The target was an archaeal BlaI/MecI/CopY family transcriptional regulator, or possibly one domain of it: MDYRRLEGDEAVDHILQVLREAGRPLTTKEVQEETEKRRVQCPDSTVVFLNRLRRKGVIEGERSRERRGWVWWVQP

The starting binder was an antibody Fv: VH: EVQLVESGAEVKKPGSSVKVSCKASGYTIRYHATHWVRQAPGQGLEWMGGILALFGTPYYAQKFQGRVTITADESTSTAYMELSSLRSEDTAVYYCARRATGGQYGFGVWGQGTTVTVSS VL: QSALTQPASVSGSLGQSVTISCTGTSSDVGGFNRVSWYQQHPGKAPNLMIYETTRASGVSNRFSGSKSGNTASLTISGLQAEDEADYYCSSRANPYTYVFGGGTKLTVL

Predicted structure:
């Protein structure tokens, strides 16, 4: 399945919306699942794009031993 | 080049309201939340709340719930904090702030502060 | 009163080291909390110095941060006159809320 690849502001808006609608921290897999439900795909792999946003200060994330990977959320 | 510039000092009477502006440059407030922190004379820092312009729905510290209104206008790159039913205890310097980048989540960018004086 | 407890004041002589503590009353420091440290000179906005153990860009390596249990510490080595300021810790109570300590006045003797 070759979903439309999001770019630029549209990709950032998508991630912020996904994380806000979740109302809780999501794993990379959960973000990827929400992205696929919308029939789109992130620029690069999901974890690479999310880390780019984290480094820019757009979203927050941390590694979680309990969740076996990264957990992501949006601050208020 | 990343800057936050706040509106000028205000002198207010008890029972009135004040609205402080915070103009951001060098980045977009659509994707970077604007936070408000105040400091009464001789006292410490106190987080009041924040907003991300994309969502438009602010988040408030419990203490200020009901008296504070935080808004953002992406088209002017400006956030606002309005505090109502002012009391003498609200005399403080009001800062806007943004988180640092590079994986650090502390407040790395600050406005110059707006002095609000509440006196009869 | 703040949920993070700092000593009201500390002092040290030029060239020595001082440590400022920040103790949480719950899991503010030890849980999902992320502790940051701010320096504030009179009449100026706070300046981010440390996030957890990582120095903010441009901050001297004389400043270091550590955390053990519910206590975070800011250590300033090789004290200089310009280090005289107020210092605040901050942490999260949860992913969406922030709290500051009451502040510590550092006097350089």
């Amino acid at each position: 399945m070759d979903y439309r690849r999001l770019e630029g502001d549209e990709a950032v808006d998508h991630i912020l919306q996904v994380l806000r609608e979740a109302g809780r921290p999501l794993t990379t897999k959960e973000v990827q699942e929400e992205t696929e439900k919308r029939r789109v795909q992130c620029p690069d792999s999901t974890v690479v794009f999310l880390n780019r946003l984290r480094r820019k200060g757009v979203i927050e994330g941390e590694r979680s031993r309990e969740r076996r990977g990264w957990v992501w959320w949006v601050q208020p | 080049e990343v800057q936050l510039v706040e509106s000028g000092a205000e002198v207010k009477k008890p029972g009135s309201s004040v609205k402080v502006s915070c103009k951001a440059s060098g980045y977009t407030i659509r994707y970077h939340a604007t936070h408000w922190v105040r400091q009464a004379p001789g006292q410490g820092l106190e987080w009041m709340g924040g907003i991300l312009a994309l969502f438009g729905t602010p988040y408030y510290a419990q203490k200020f719930q009901g008296r504070v209104t935080i808004t953002a206008d992406e088209s002017t790159s400006t956030a606002y904090m309005e505090l109502s039913s002012l009391r003498s205890e609200d005399t403080a310097v009001y800062y806007c702030a943004r988180r640092a980048t590079g994986g650090q989540y502390g407040f790395g960018v600050w406005g110059q502060g707006t002095t609000v004086t509440v006196s009869s | 009163q703040s949920a993070l407890t700092q000593p009201a004041s500390v002092s040290g002589s030029l060239g020595q080291s001082v440590t400022i503590s920040c103790t949480g009353t719950s899991s503010d420091v030890g849980g999902f909390n992320r502790v940051s440290w701010y320096q504030q000179h009179p009449g100026k906005a706070p300046n981010l110095m440390i996030y957890e153990t990582t120095r903010a860009s441009g901050v001297s390596n004389r400043f270091s941060g550590s955390k053990s249990g519910n206590t975070a510490s800011l250590t300033i080595s090789g004290l200089q006159a310009e280090d005289e300021a107020d210092y605040y810790c901050s942490s999260r109570a949860n992913p969406y809320t922030y709290v500051f300590g009451g502040g510590t006045k550092l006097t350089v003797l």

In the starting complex, the heavy chain covered a helical face of the target running from D9 to R20, where nonpolar V12 and L16 lay among charged side chains, and also reached target R54 to V58. Both antibody chains met target E60 and the stretch from W73 to P76. Numbering is sequential along each chain, with no antibody scheme applied.

Nothing was measured: the structures were computed, and each substitution's effect was inferred from how a model rated the interface.

## Trial 1: heavy-chain R30S

Heavy-chain R30, in CDR-H1, formed a salt bridge with target D13. With serine in its place, the design ranked far lower than the start. The model could not place the variant reliably, but serine is short and neutral, so losing the charge pair was the likely cost.

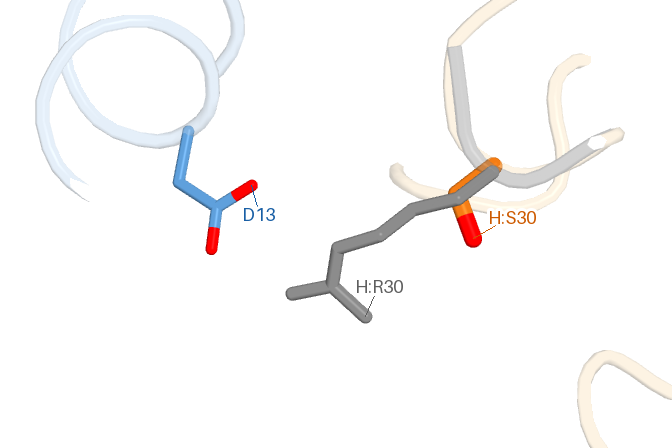
Heavy-chain R30S is overlaid on the earlier pose near target D13, with the old side chain gray, the new one orange and target residues blue. Here and below, any dashes link polar atoms that lie close in one sampled model; only those that persist from model to model count as bonds in the text.

## Trial 2: heavy-chain R30V

This substitution exchanged the same arginine, the partner of target D13, for a small branched hydrocarbon. The calculation strongly disfavored it and gave no dependable pose. Valine presumably offered nothing that could replace an interaction with a carboxylate.

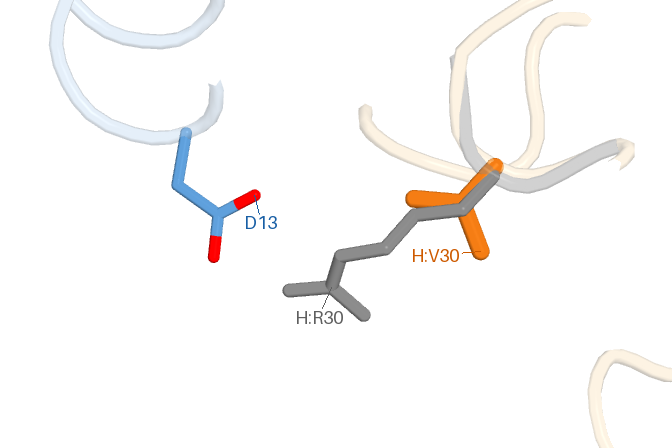
Heavy-chain R30V is laid onto the earlier pose beside target D13.

## Trial 3: heavy-chain L52F

In CDR-H2, heavy-chain L52 rested against target L16. Phenylalanine here was predicted to impair binding, and the variant's placement was uncertain. Both side chains are hydrophobic, which suggests a problem of shape: a broad, rigid ring may not have fitted where leucine did.

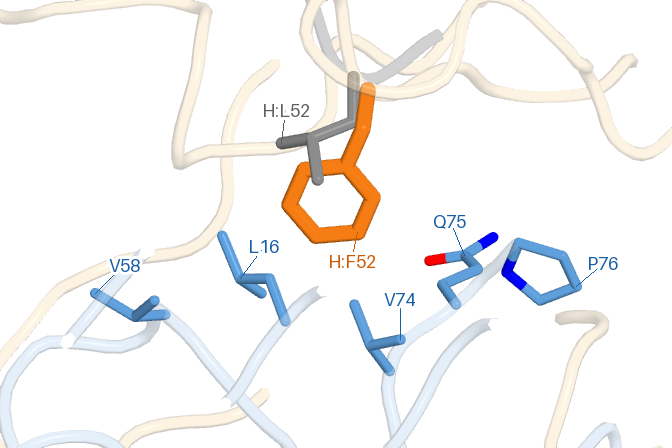
Heavy-chain L52F is shown with target L16, V58 and V74 to P76.

## Trial 4: heavy-chain Y31D

Heavy-chain Y31, in CDR-H1, lay against target D9, V12, D13, L16 and V58, hydrogen bonding to D13 and the backbone of D9. The aspartate variant was far less likely to bind, by the model, and no clear pose emerged. It probably suffered both from losing the ring's packing and from bringing negative charge toward target D9 and D13.

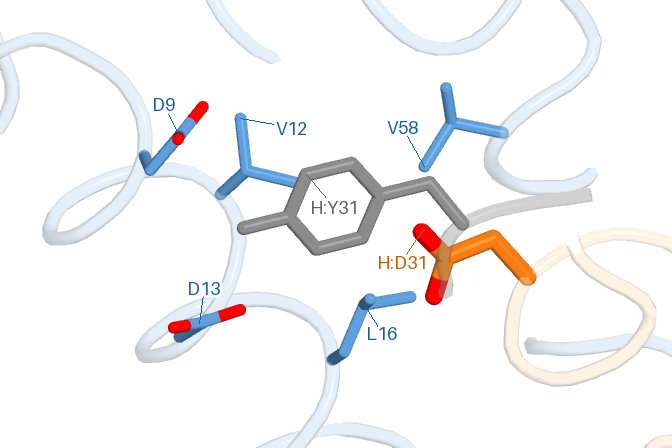
Heavy-chain Y31D appears among target D9, V12, D13, L16 and V58.

## Trial 5: light-chain Y96D

Aspartate replaced light-chain Y96, a CDR-L3 residue that leaned on target P76. This design ranked far below the start, with no trustworthy pose. Aromatic rings pack well against proline, and a small charged group was probably a poor substitute for that flat surface.

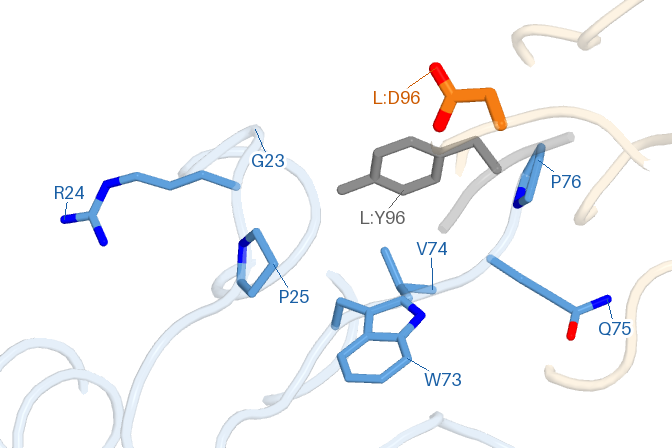
Light-chain Y96D is superimposed on the earlier pose, with target G23 to P25 and W73 to P76.

## Trial 6: heavy-chain Y31M

Methionine took the place of the tyrosine that packed along the target helix and hydrogen bonded to target D9 and D13. The substitution was predicted to impair binding severely, and the complex was left unresolved. Taken with Y31D, this suggested that hydrophobic bulk was not enough, and that the position needed tyrosine's ring, its hydroxyl or both.

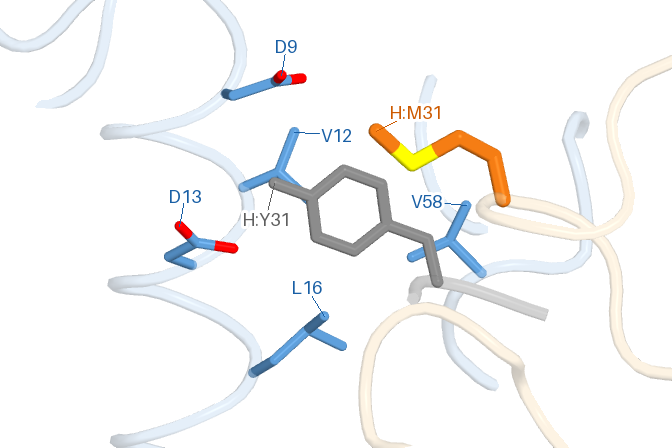
Heavy-chain Y31M is drawn with target D9, V12, D13, L16 and V58.

## Trial 7: light-chain R92Y

Light-chain R92, in CDR-L3, made a salt bridge with target E60. Tyrosine there was heavily disfavored by the calculation. No reliable contacts could be read, but the missing positive charge was a plausible cause, since a hydroxyl can hydrogen bond to glutamate without balancing its charge.

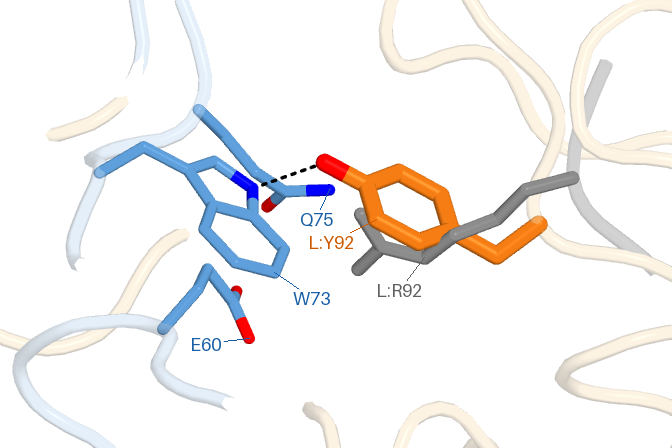
Light-chain R92Y is shown near target E60, W73 and Q75.

## Trial 8: heavy-chain R99H

Heavy-chain R99, in CDR-H3, also paired with target E60, and it packed against that residue and target Q75. The histidine variant ranked lower than the start. The antibody adopted a different pose, in which heavy-chain H99 had no consistent contact with the target. Histidine is shorter and mostly neutral, so it probably could not maintain the salt bridge.

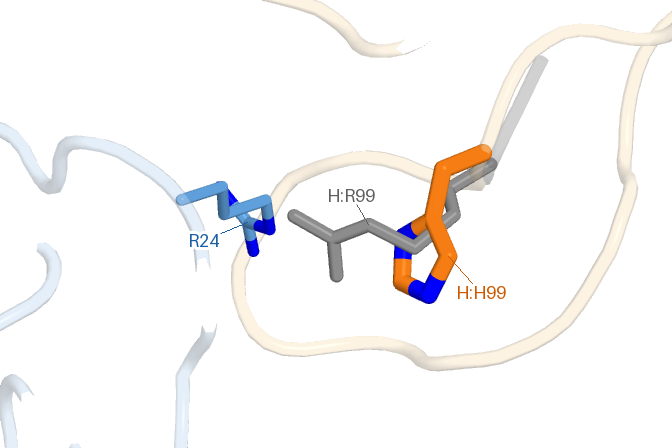
Heavy-chain R99H is shown with target R24, with the old binder laid onto the new pose.

## Trial 9: heavy-chain H32G

This substitution removed the CDR-H1 side chain that sat against target G57. By the model, the result was much less likely to bind, and its pose was uncertain. Glycine may have left a gap against the target backbone or loosened the loop carrying heavy-chain R30 and Y31.

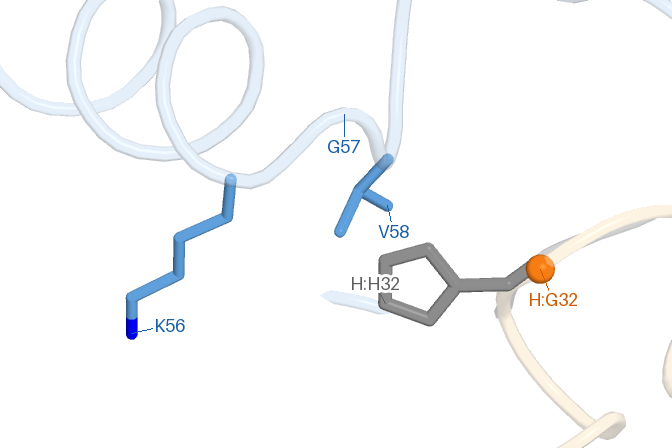
Heavy-chain H32G appears beside target K56, G57 and V58.

## Trial 10: light-chain R92F

Phenylalanine replaced the light-chain arginine that paired with target E60. The design ranked far lower and could not be placed with confidence. Aromatic rings with and without a hydroxyl had now fared alike, pointing to a need for arginine's charge or flexible reach.

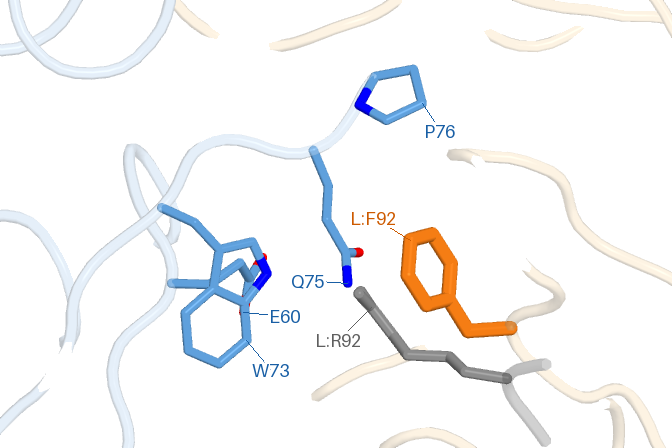
Light-chain R92F is drawn with target E60, W73, Q75 and P76.

## Trial 11: heavy-chain Y105N

Heavy-chain Y105, in CDR-H3, packed against target R54 and E60. Asparagine in its place was strongly favored by the calculation, and this became the best design so far, with Y105N carried forward.

Heavy-chain N105 only grazed target E60 and E62. The gains appeared elsewhere: light-chain P95 made a backbone hydrogen bond to target W73, and light-chain Y96 now packed against that tryptophan. A smaller, polar residue may have suited the acidic surface while letting the light chain settle more closely.

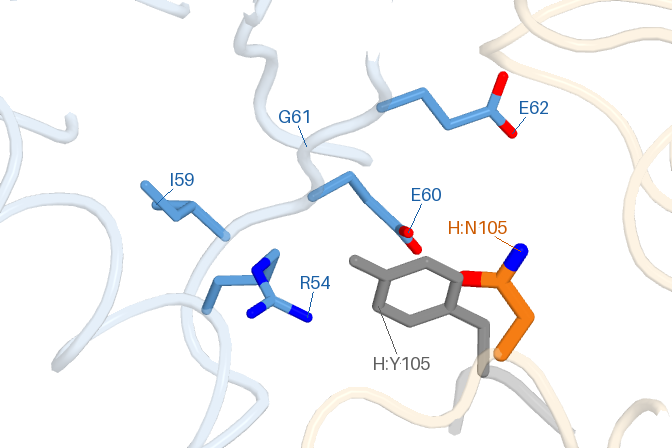
Heavy-chain Y105N is shown with target R54 and I59 to E62.

## Trial 12: light-chain Y96K

In the best design so far, light-chain Y96 lay against target P25 and W73 and hydrogen bonded to the backbone of target R24. Changing it to lysine made the design far less likely to bind, by the model.

The lysine merely brushed target P76, and neighboring light-chain P95 lost its contacts with target P25 and W73, although heavy-chain R99 gained packing against target Q75. With either charge disfavored here, the aromatic ring seemed to be what seated the loop.

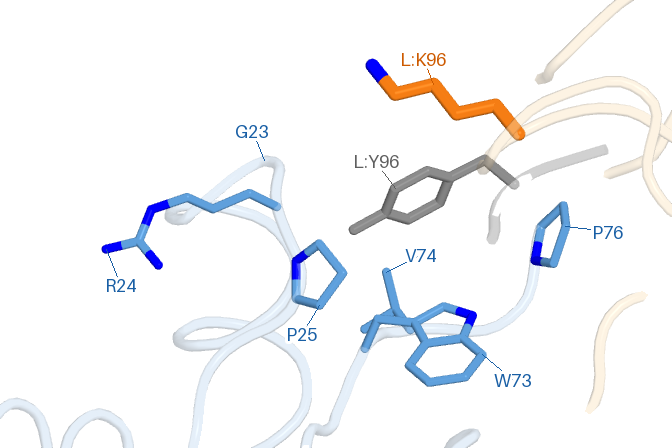
Light-chain Y96K appears with target G23 to P25, W73, V74 and P76.

## Trial 13: heavy-chain R30M

Heavy-chain R30 still formed its salt bridge with target D13 when methionine was substituted. The variant ranked far below the best design so far and had no settled pose. Methionine keeps much of arginine's length, so charge was the simplest explanation that also covered serine and valine.

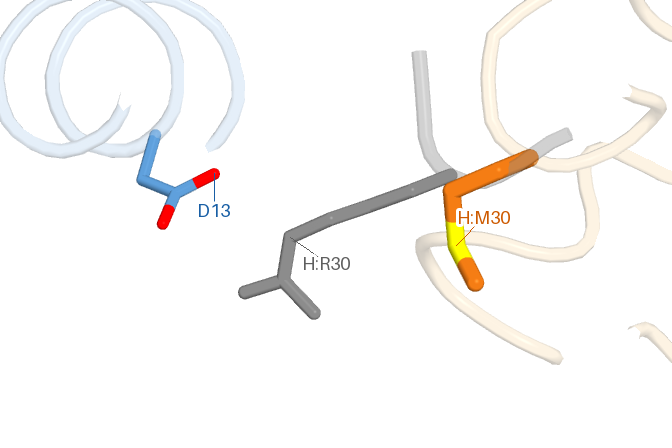
Heavy-chain R30M is drawn next to target D13.

## Trial 14: heavy-chain N105L

Leucine replaced heavy-chain N105, which was in light contact with target E60 and E62. This was predicted to impair binding greatly.

The leucine scarcely reached target E60. Heavy-chain L52 came away from target L16, while light-chain P95 lost its packing against target P25 and its hydrogen bond to target W73. Leucine and asparagine are similar in size, so asparagine's advantage over tyrosine probably involved polarity as well as reduced bulk.

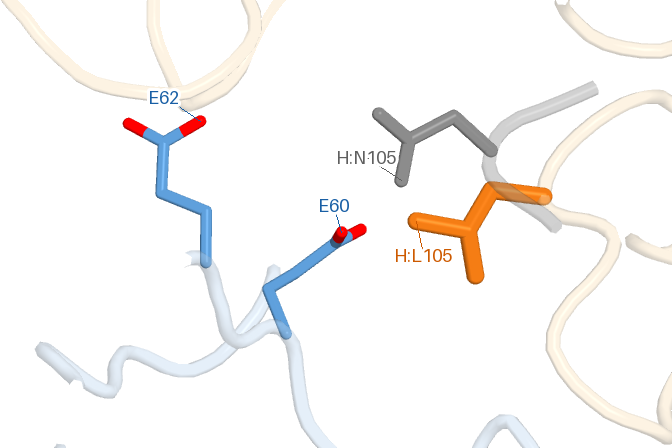
Heavy-chain N105L is shown beside target E60 and E62.

## Trial 15: heavy-chain R99S

Heavy-chain R99 now hydrogen bonded to the backbone of target G57, besides packing and pairing with target E60. The calculation strongly disfavored serine here and produced no convincing pose. Like histidine, serine presumably lacked the length and charge to do arginine's job.

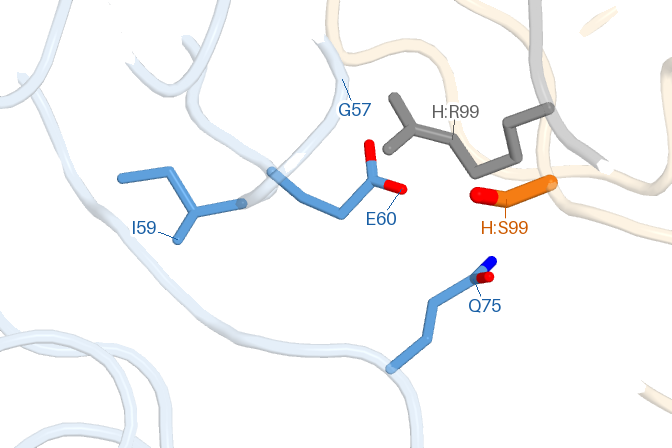
Heavy-chain R99S appears with target G57, I59, E60 and Q75.

## Trial 16: heavy-chain G102S

Heavy-chain G102, in CDR-H3, shared a backbone-to-backbone hydrogen bond with target R55. With serine there, the design ranked far lower.

The serine made only glancing contact with target R55. Heavy-chain R99 lost its hydrogen bond to target G57 and its packing against target E60, and heavy-chain T101 left target K56. New contacts did not compensate: heavy-chain A33 and H35 met target Q75 and P76, respectively, and light-chain R34 paired with target E60. Even a small side chain may have obstructed the close approach of the backbones.

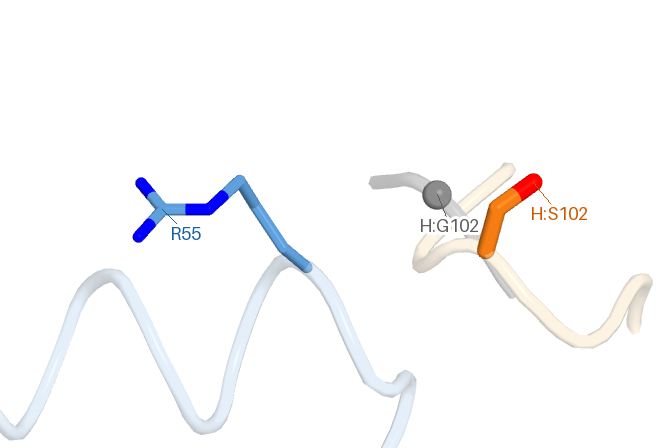
Heavy-chain G102S is drawn with target R55.

## Trial 17: heavy-chain G102F

Phenylalanine replaced the same glycine, whose backbone bonded to that of target R55. The model found this variant much less likely to bind. The new residue hardly met target R55, heavy-chain L52 lost target L16, and light-chain Y96 lost its hydrogen bond to target R24. Since small polar and large nonpolar replacements were both disfavored, the loop probably needed glycine's compactness or backbone freedom.

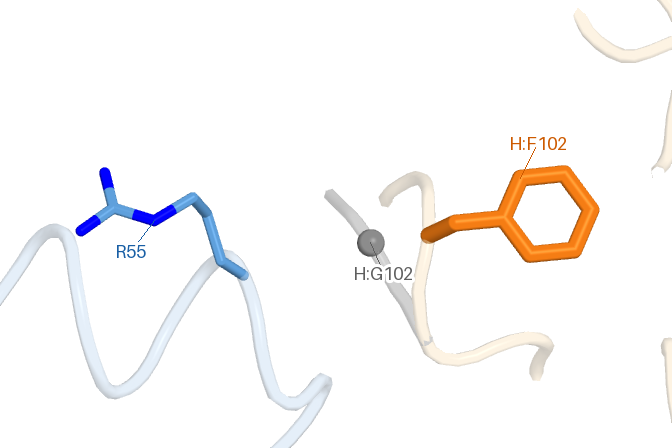
Heavy-chain G102F is shown near target R55.

## Trial 18: light-chain A56R

Light-chain A56, in CDR-L2, had no persistent contact with the target. Arginine there was predicted to improve binding over the best design so far, and it was kept. The arginine made no stable contact either, so the contacts did not explain the gain.

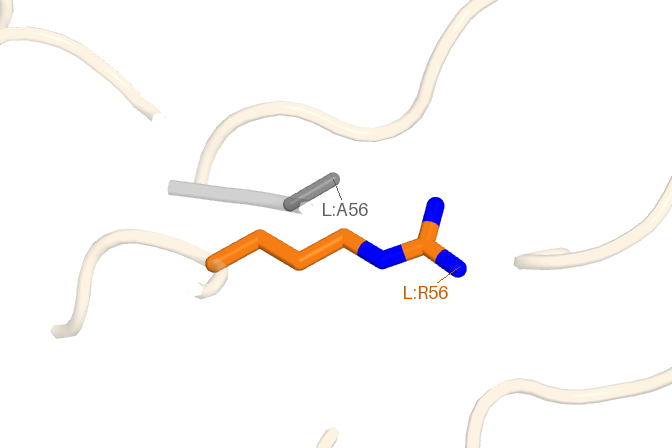
Light-chain A56R is shown with no target residue close enough to draw.

## The resulting design

The overall best design carried heavy-chain Y105N and light-chain A56R: VH: EVQLVESGAEVKKPGSSVKVSCKASGYTIRYHATHWVRQAPGQGLEWMGGILALFGTPYYAQKFQGRVTITADESTSTAYMELSSLRSEDTAVYYCARRATGGQNGFGVWGQGTTVTVSS VL: QSALTQPASVSGSLGQSVTISCTGTSSDVGGFNRVSWYQQHPGKAPNLMIYETTRRSGVSNRFSGSKSGNTASLTISGLQAEDEADYYCSSRANPYTYVFGGGTKLTVL

It ranked far higher than the start, and its interface was predicted with confidence.

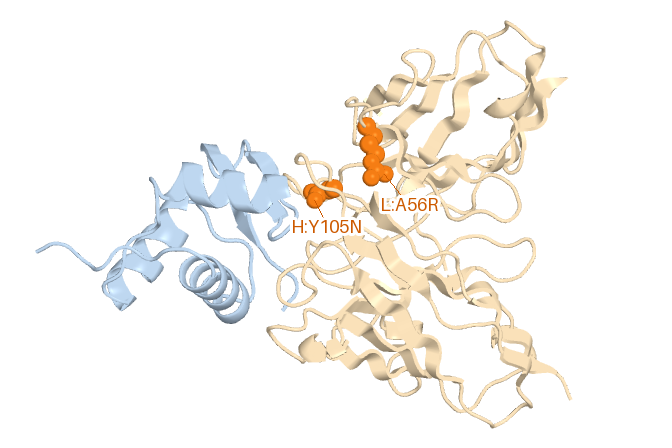
The whole final complex shows the target in pale blue and the binder in pale orange, with the side chains changed from the start as orange spheres.

## What the predictions favored

The predictions favored arginine opposite the target's acidic residues: heavy-chain R30 at target D13, and heavy-chain R99 and light-chain R92 at target E60. They also favored tyrosine where packing and hydrogen bonding came together, with heavy-chain Y31 on the target helix and light-chain Y96 between target G23 to R24 and W73 to P76.

Fit appeared to matter too. In the heavy chain, leucine was preferred to phenylalanine at 52 and histidine to glycine at 32, although H32 was not among the final contacts. CDR-H3 ranked highest with glycine at 102, against the backbone of target R55, and small, polar asparagine at 105, near target E60 and E62. Light-chain R56 was favored without an evident interface role.

By the model, the changes to avoid were neutralizing those salt-bridging arginines, trading heavy-chain Y31 or light-chain Y96 for nonaromatic residues, adding a side chain at heavy-chain 102, and placing a bulky or greasy one at heavy-chain 105.